Designing a minibinder against a nucleotidyltransferase family protein

Our target is a nucleotidyltransferase family protein from Azospirillaceae, or possibly one domain of it. The site we are looking at combines a helix, rich in hydrophobic and acidic side chains, with a neighbouring strand and nearby loops.

Here is the target sequence: MIDSRTLPLIQAIMATLRAHYGDALVAVYLFDSRARGDHREDSDVDLAVALRDPKQPLVYADMELVDLTYDLQVEAGLYVQPWALPLTAMEGQDDSRAKLAATVKAEGRLVGLPRTS

And here is the starting minibinder, 93 residues long: MSEKEKKIQEFFARMKERYEEKASEGESEEDEEELERYRRFAVKQLVDLMVRLEELMPEGKEQIRKAMAELEGEEDADTLFDIAMDLVELLKQ

Predicted complex (target, then binder):
């Protein structure tokens, strides 16, 4: 369940990602890589950002996501850990980040769609 | 390898710049709390990035792990970003 303080941050992130990536943005999923562990006092936001042609190597795509979202997360007081996820990995055609793709398929929560056309 | 190092260095430099811009804005107790949040989030992002760099640079695994441990123990922002920059220099070797 997305709480009332996380939702505005997710909406701002989505607006930023849509503006930057356009049609390359496929979907954004919320998942909690730390939900499998024990209790933590502060919550982090884990986002898988599905992209058609992310920068390679993928750590550069991750850096770009951080650049786009860092000020938003600090202002909101919620740490965001973004992960670039190639669409080809979600489709099973690419084994880069296959573990992330599997986690998203199993427990990811869709929180943003591109504007369809 | 020099293009990889340049892009990583530029990212670290942008994070430092964001911190320094915030540090220049005010001196109130509220400003200090926000600045600490900038520092704390920077530590988290740098550590998370370094975990991902292990996959890209498996030969640098020990240096990366050492830098992560130093970052987690560091409270000074200038030293924080110096640790990140030093890692890039070590990975050239």
């Amino acid at each position: 369940m997305i709480d009332s303080r996380t939702l505005p941050l997710i909406q701002a992130i989505m607006a930023t990602l849509r503006a930057h990536y356009g049609d390359a943005l496929v979907a954004v999923y919320l998942f909690d890589s730390r939900a499998r562990g024990d209790h933590r006092e502060d919550s982090d936001v884990d986002l898988a950002v599905a992209l058609r042609d992310p920068k390679q190597p993928l750590v550069y795509a991750d850096m770009e996501l951080v650049d786009l979202t860092y000020d938003l997360q600090v202002e909101a007081g919620l740490y965001v850990q973004p992960w670039a996820l190639p669409l080809t990995a979600m489709e099973g055609q690419d084994d880069s980040r296959a573990k992330l793709a599997a986690t998203v398929k199993a427990e990811g929560r869709l929180v943003g769609l591109p504007r369809t056309s | 390898m020099s293009e990889k190092e340049k892009k990583i260095q530029e990212f670290f430099a942008r994070m430092k710049e964001r911190y320094e811009e915030k540090a220049s804005e005010g001196e109130s107790e509220e400003d200090e709390e926000e600045l600490e949040r900038y520092r704390r989030f920077a530590v988290k992002q740098l550590v998370d990035l370094m975990v991902r760099l292990e996959e890209l640079m498996p030969e640098g695994k020990e240096q990366i792990r050492k830098a992560m441990a130093e970052l987690e123990g560091e409270e000074d922002a200038d030293t924080l970003f110096d640790i990140a920059m030093d890692l890039v220099e070590l990975l050239k070797q």

The binder's first helix follows the target helix past Y60, M63, D67 and Y70. Its second helix meets that same target helix and also reaches target residues G77 to W83. Each step edits the best design so far, which we call the template. Every structure and every change in binding we discuss comes from computer prediction, with nothing measured at the bench.

Step 1. It is through K4E, F11L and R52Y that the binder is modified, and its predicted affinity falls sharply. In the template, binder K4 rests against target Y60, and binder F11 covers target M63, V66 and D67. Binder R52 forms a salt bridge with target D62 and a hydrogen bond to the target backbone at P82. The variant cannot be placed reliably, so we cannot say which edit does the damage.

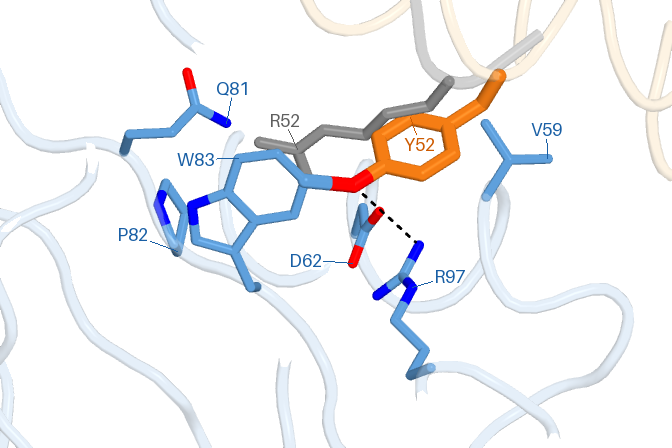
R52Y among target V59, D62, Q81, P82, W83 and R97, with the old side chain gray, the new one orange and the target's residues blue. Only one of the repeated predictions is pictured each time, with dashes for its possible hydrogen bonds; the text goes by what most predictions agree on, which may be fewer bonds.

Step 2. With A42K, modelled binding deteriorates badly versus the template. This second-helix alanine sits close to target Y70, which hydrogen-bonds to its backbone. No dependable complex emerges with lysine, but we can infer that a long, charged side chain is hard to fit so near the tyrosine.

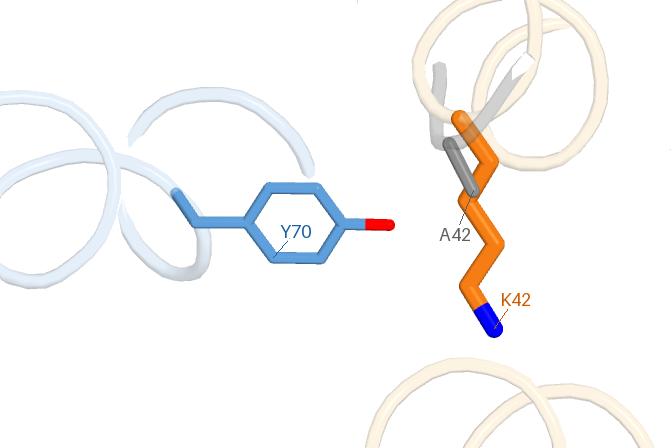
A42K beside target Y70.

Step 3. The computed verdict on M15L, E30R and E55D in the binder is improved binding. In the first helix, methionine 15 touches target Y70, while its replacement reaches both V66 and Y70. Binder positions 30 and 55 make no lasting contact before or after. Leucine plausibly suits this hydrophobic patch, though we cannot separate it from its companions. All three edits enter the template.

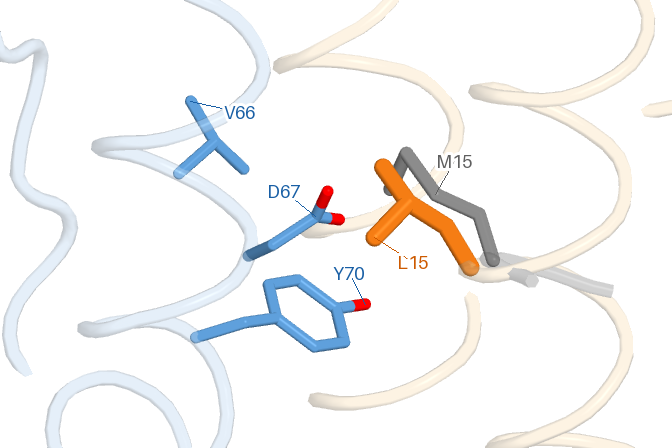
M15L with target V66, D67 and Y70.

Step 4. From what the model says, combining K4E, R37Y and K44Q likely diminishes binding a great deal. Binder K4 only grazes the target, but R37 hydrogen-bonds to the backbone of target V74, and binder K44 pairs with target D44 while leaning on target Y79. The variant's placement is uncertain. Each edit removes a positive charge facing an acidic site, which may explain the loss.

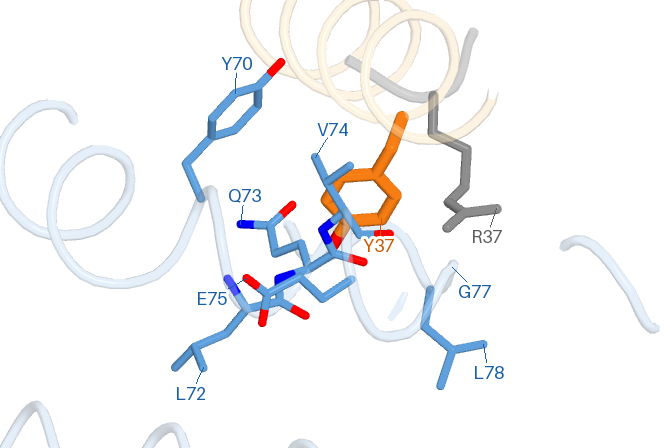
R37Y, with the variant laid onto the earlier design's pose, near target Q73, V74, E75 and G77.

Step 5. Taken alone, the R14A variant may well bind about as tightly as the template, according to the prediction. Alanine gives up the first helix's salt bridge from position 14 to target D67. Binder R18, a turn away, picks up a salt bridge with that same aspartate and perhaps compensates. We keep R14.

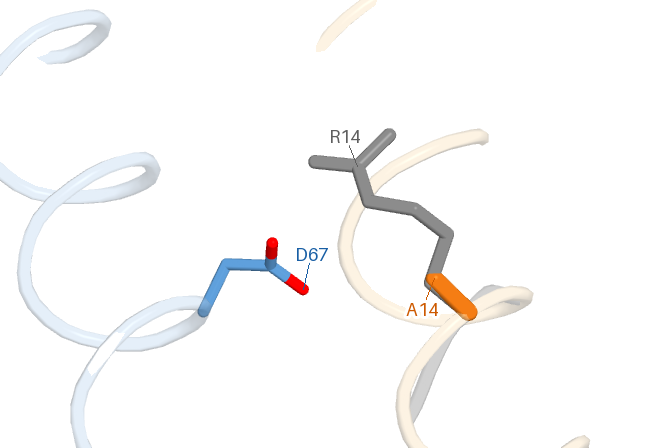
R14A opposite target D67.

Step 6. The variant with K7Y, F11M and R37P is expected to bind far more weakly than the template. Beforehand, binder K7 lies against target Y60, binder F11 against target M63 and V66, and binder R37 against target V74 and G77. Afterwards we have no trustworthy arrangement to inspect. Proline could disturb the second helix, and methionine lacks the broad ring of phenylalanine, but neither idea is tested separately.

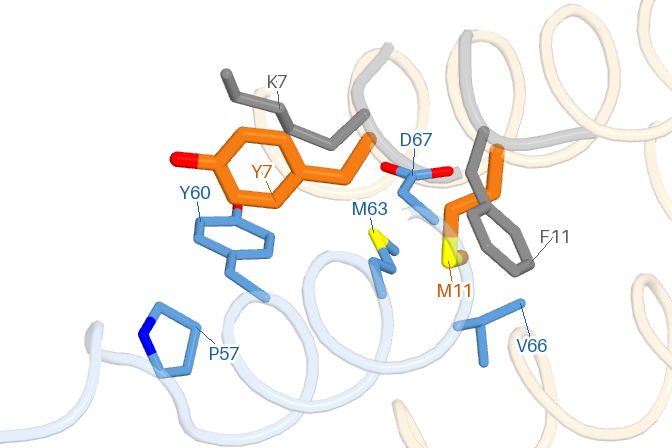
F11M and K7Y, with the variant laid onto the earlier design's pose, near target Y60, M63, V66 and D67.

Step 7. Through L90E the binder changes in its fourth helix, and its predicted affinity rises. Neither leucine nor glutamate holds a contact with the target here. Elsewhere, binder F11, R14 and R18 all gain contacts with target D67, while binder L15 loses touch with target V66. The effect seems indirect, and the contacts do not reveal its cause. L90E joins the template.

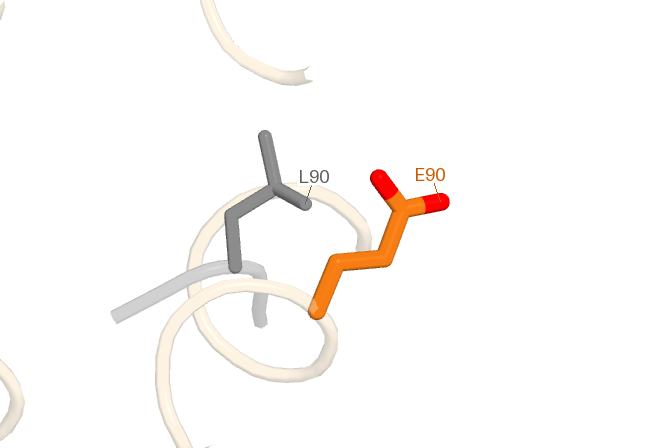
L90E, with the old binder laid onto the new pose and no target residue near enough to draw.

Step 8. With A42G, computed binding deteriorates versus the template. The backbone hydrogen bond to target Y70 survives, so no lost contact accounts for this. Glycine tends to loosen a helix, which is a reasonable guess at the cause. Recalling the lysine result, we might conclude that this position prefers something both small and helix-friendly.

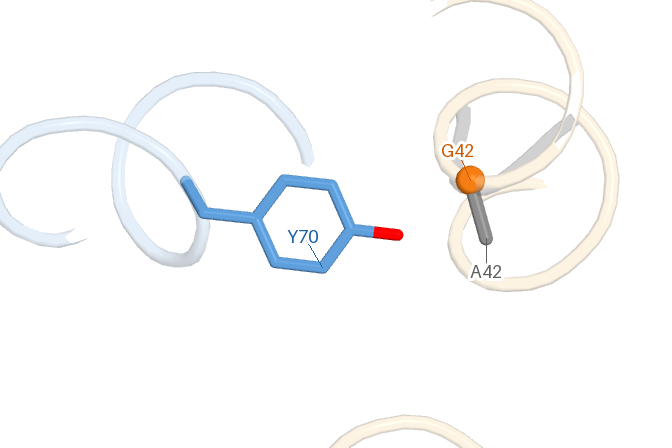
A42G next to target Y70.

Step 9. The predicted verdict on K4R in the binder is essentially steady binding. Near the start of the first helix, lysine and arginine alike just brush target Y60. The charge is preserved and the contact stays marginal, which fits the outcome. The template retains K4.

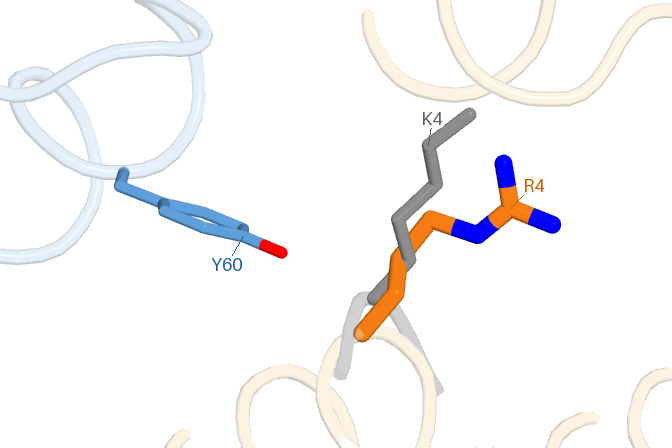
K4R near target Y60.

Step 10. From what the model says, Q9L likely diminishes binding severely. Yet this first-helix position has no stable contact with the target as either glutamine or leucine. Small shifts appear elsewhere: binder K7 reaches target M63, for example, and binder L56 leaves target P57. These do not explain so large a loss.

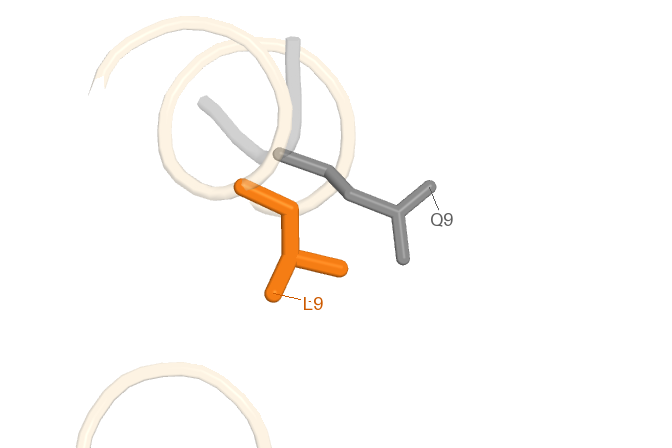
Q9L, with no target residue close enough to appear.

Step 11. Taken together, E34K, D48S and F81Y may well leave the binder holding much less tightly, as modelled. Binder K34 gains a salt bridge with target E75, and binder position 81 stays out of contact. Binder D48, however, hydrogen-bonds to target Y79 and rests on target Q81, and the shorter serine scarcely reaches either. Binder Q45 also loses its hydrogen bonds to target Y79. That weakened network may outweigh the new charge pair.

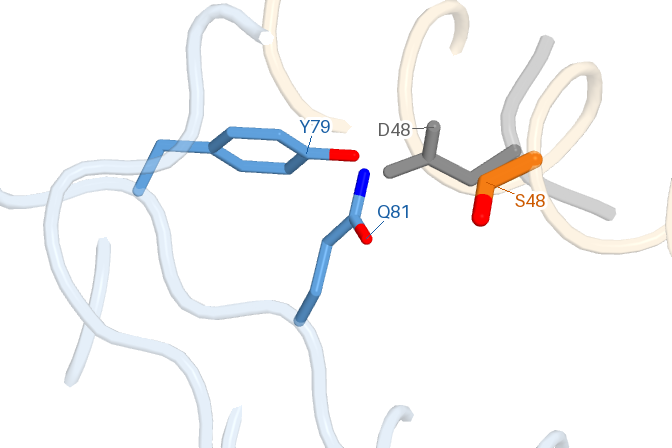
D48S with target Y79 and Q81.

Step 12. The R52A variant is expected to show far weaker binding than the template. From the second helix, arginine engages the target through a salt bridge to D62, contact with W83, and hydrogen bonds to Q81 and the backbone of P82. Alanine keeps only glancing contacts, and binder Q45 loses its hydrogen bond to target Q73. This single edit suggests that arginine's reach and polar tip are valuable, despite the like charge of target R97 nearby.

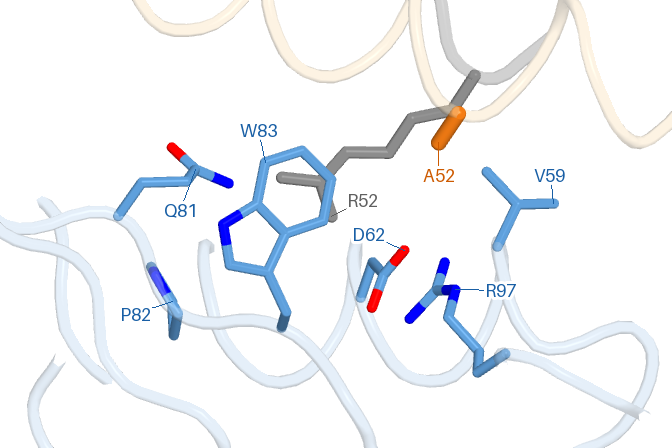
R52A among target V59, D62, Q81, P82, W83 and R97.

Step 13. It is through K4L, Q45M and L56F that the binder next changes, and its computed affinity falls. Binder L4 settles against target Y60, and binder F56 touches target V59 as well as P57. At binder position 45, methionine preserves the contacts with target V66, Y70 and Y79 but loses glutamine's side-chain hydrogen bonds to target Q73, Y79 and the V80 backbone. Extra hydrophobic contact apparently cannot repay those bonds, though the edits are not separated.

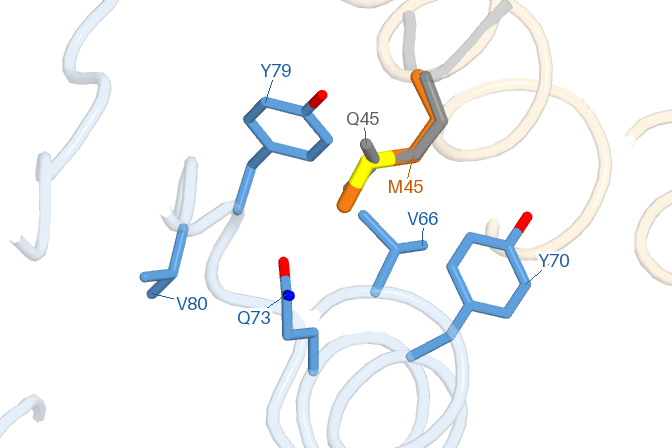
Q45M surrounded by target V66, Y70, Q73, Y79 and V80.

Step 14. With F41K, predicted binding deteriorates steeply versus the template. This second-helix phenylalanine nestles among target Y70, V74, G77, L78 and Y79, where the target helix turns into a loop. Lysine offers only a hydrogen bond to the backbone of target G77, and binder R18 loses its salt bridge with target D71. The pocket appears to want a broad, nonpolar ring.

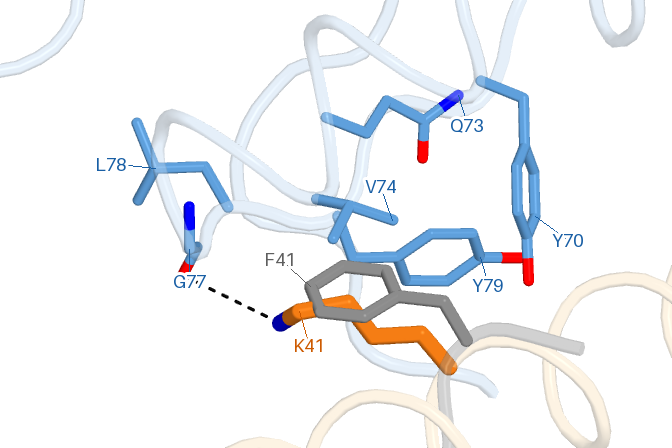
F41K amid target Y70, Q73, V74, G77, L78 and Y79.

Step 15. The modelled verdict on I8L, L49I and A67Y in the binder is worsened binding. Binder L8 makes fuller contact with target M63, binder I49 adds target V59 to M63, and binder position 67 stays off the interface. Meanwhile, binder Y38 loses its hydrogen bond to target D71. The contacts offer no clear culprit, and they remind us that touching more of the target guarantees nothing.

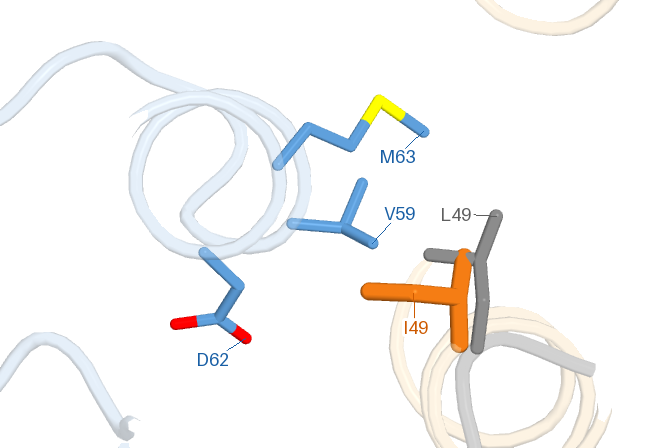
L49I beside target V59, D62 and M63.

Step 16. From what the model says, the combination of R18H, E34I and A42L likely diminishes binding. Binder R18 has a salt bridge with target D71 and contacts with target D67 and Y70, whereas histidine keeps just a hydrogen bond to D71. Binder I34 leans on target V74 and E75, and binder L42 retains the backbone bond to target Y70. Losing arginine's charge and length could matter, as could added bulk at position 42.

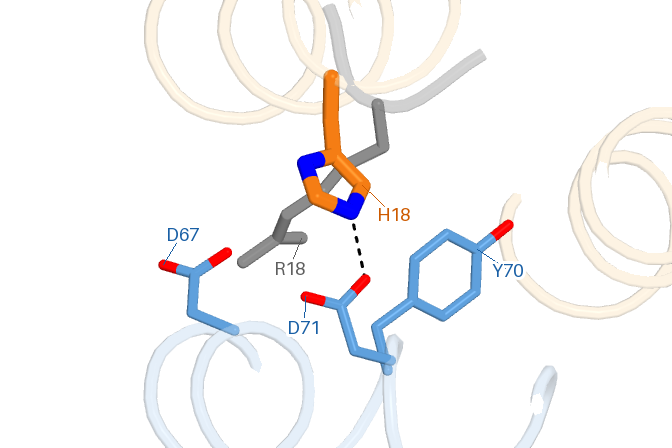
R18H with target D67, Y70 and D71.

Step 17. The variant with R14M, F41W and A42K is expected to bind far more weakly than the template. The edits replace a salt-bridge partner of target D67, the ring that contacts target Y70 and Y79, and the alanine beside it. No reliable complex results. Since A42K alone is very damaging in an earlier template, it may suffice here, and we cannot judge tryptophan independently.

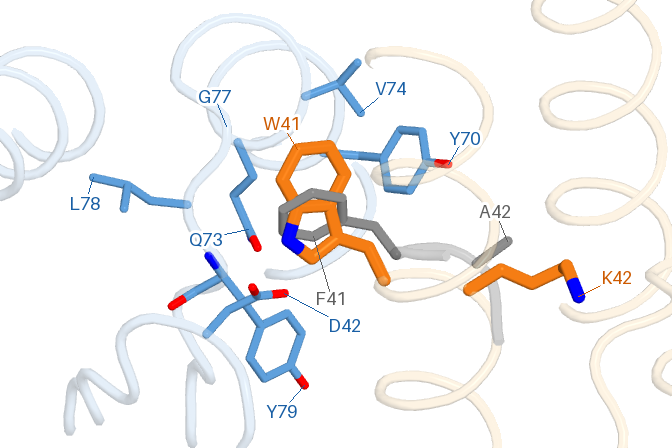
F41W and A42K near target Y70, Q73, V74, G77, L78 and Y79.

The best design overall is therefore the template from step 7. It carries M15L, E30R, E55D and L90E, its interface is modelled with confidence, and its predicted binding is far better than that of the start.

Here is its sequence: MSEKEKKIQEFFARLKERYEEKASEGESERDEEELERYRRFAVKQLVDLMVRLEDLMPEGKEQIRKAMAELEGEEDADTLFDIAMDLVEELKQ

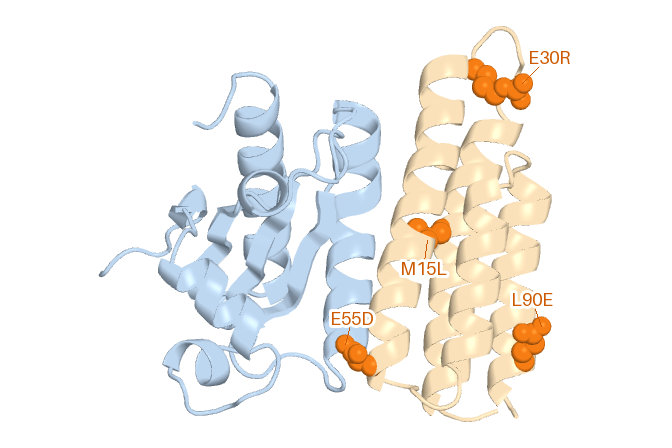
The whole final complex, with the target pale blue, the binder pale orange and side chains that differ from the start as orange spheres.

So what does this target want? The predictions favor a second helix with an aromatic F41 among target Y70, V74 and Y79, a small alanine at 42, and a long, positive R52 reaching target D62 and the strand. Single edits support all three. Combined edits suggest, less firmly, keeping the hydrogen bonds of binder Q45 and D48 around target Y79, and the positive charges of binder R18 and K44 opposite target D71 and D44. On the first helix, the favored design sets hydrophobic F11 and L15 against target M63, V66 and Y70, while binder R14 looks dispensable.

The predictions disfavor lysine at binder positions 41 or 42, glycine at 42, shortening R52, and probably trading hydrogen bonds for hydrophobic contact. They also favor glutamine at 9 and glutamate at 90 over leucine at either, so binder positions outside the interface deserve our attention too.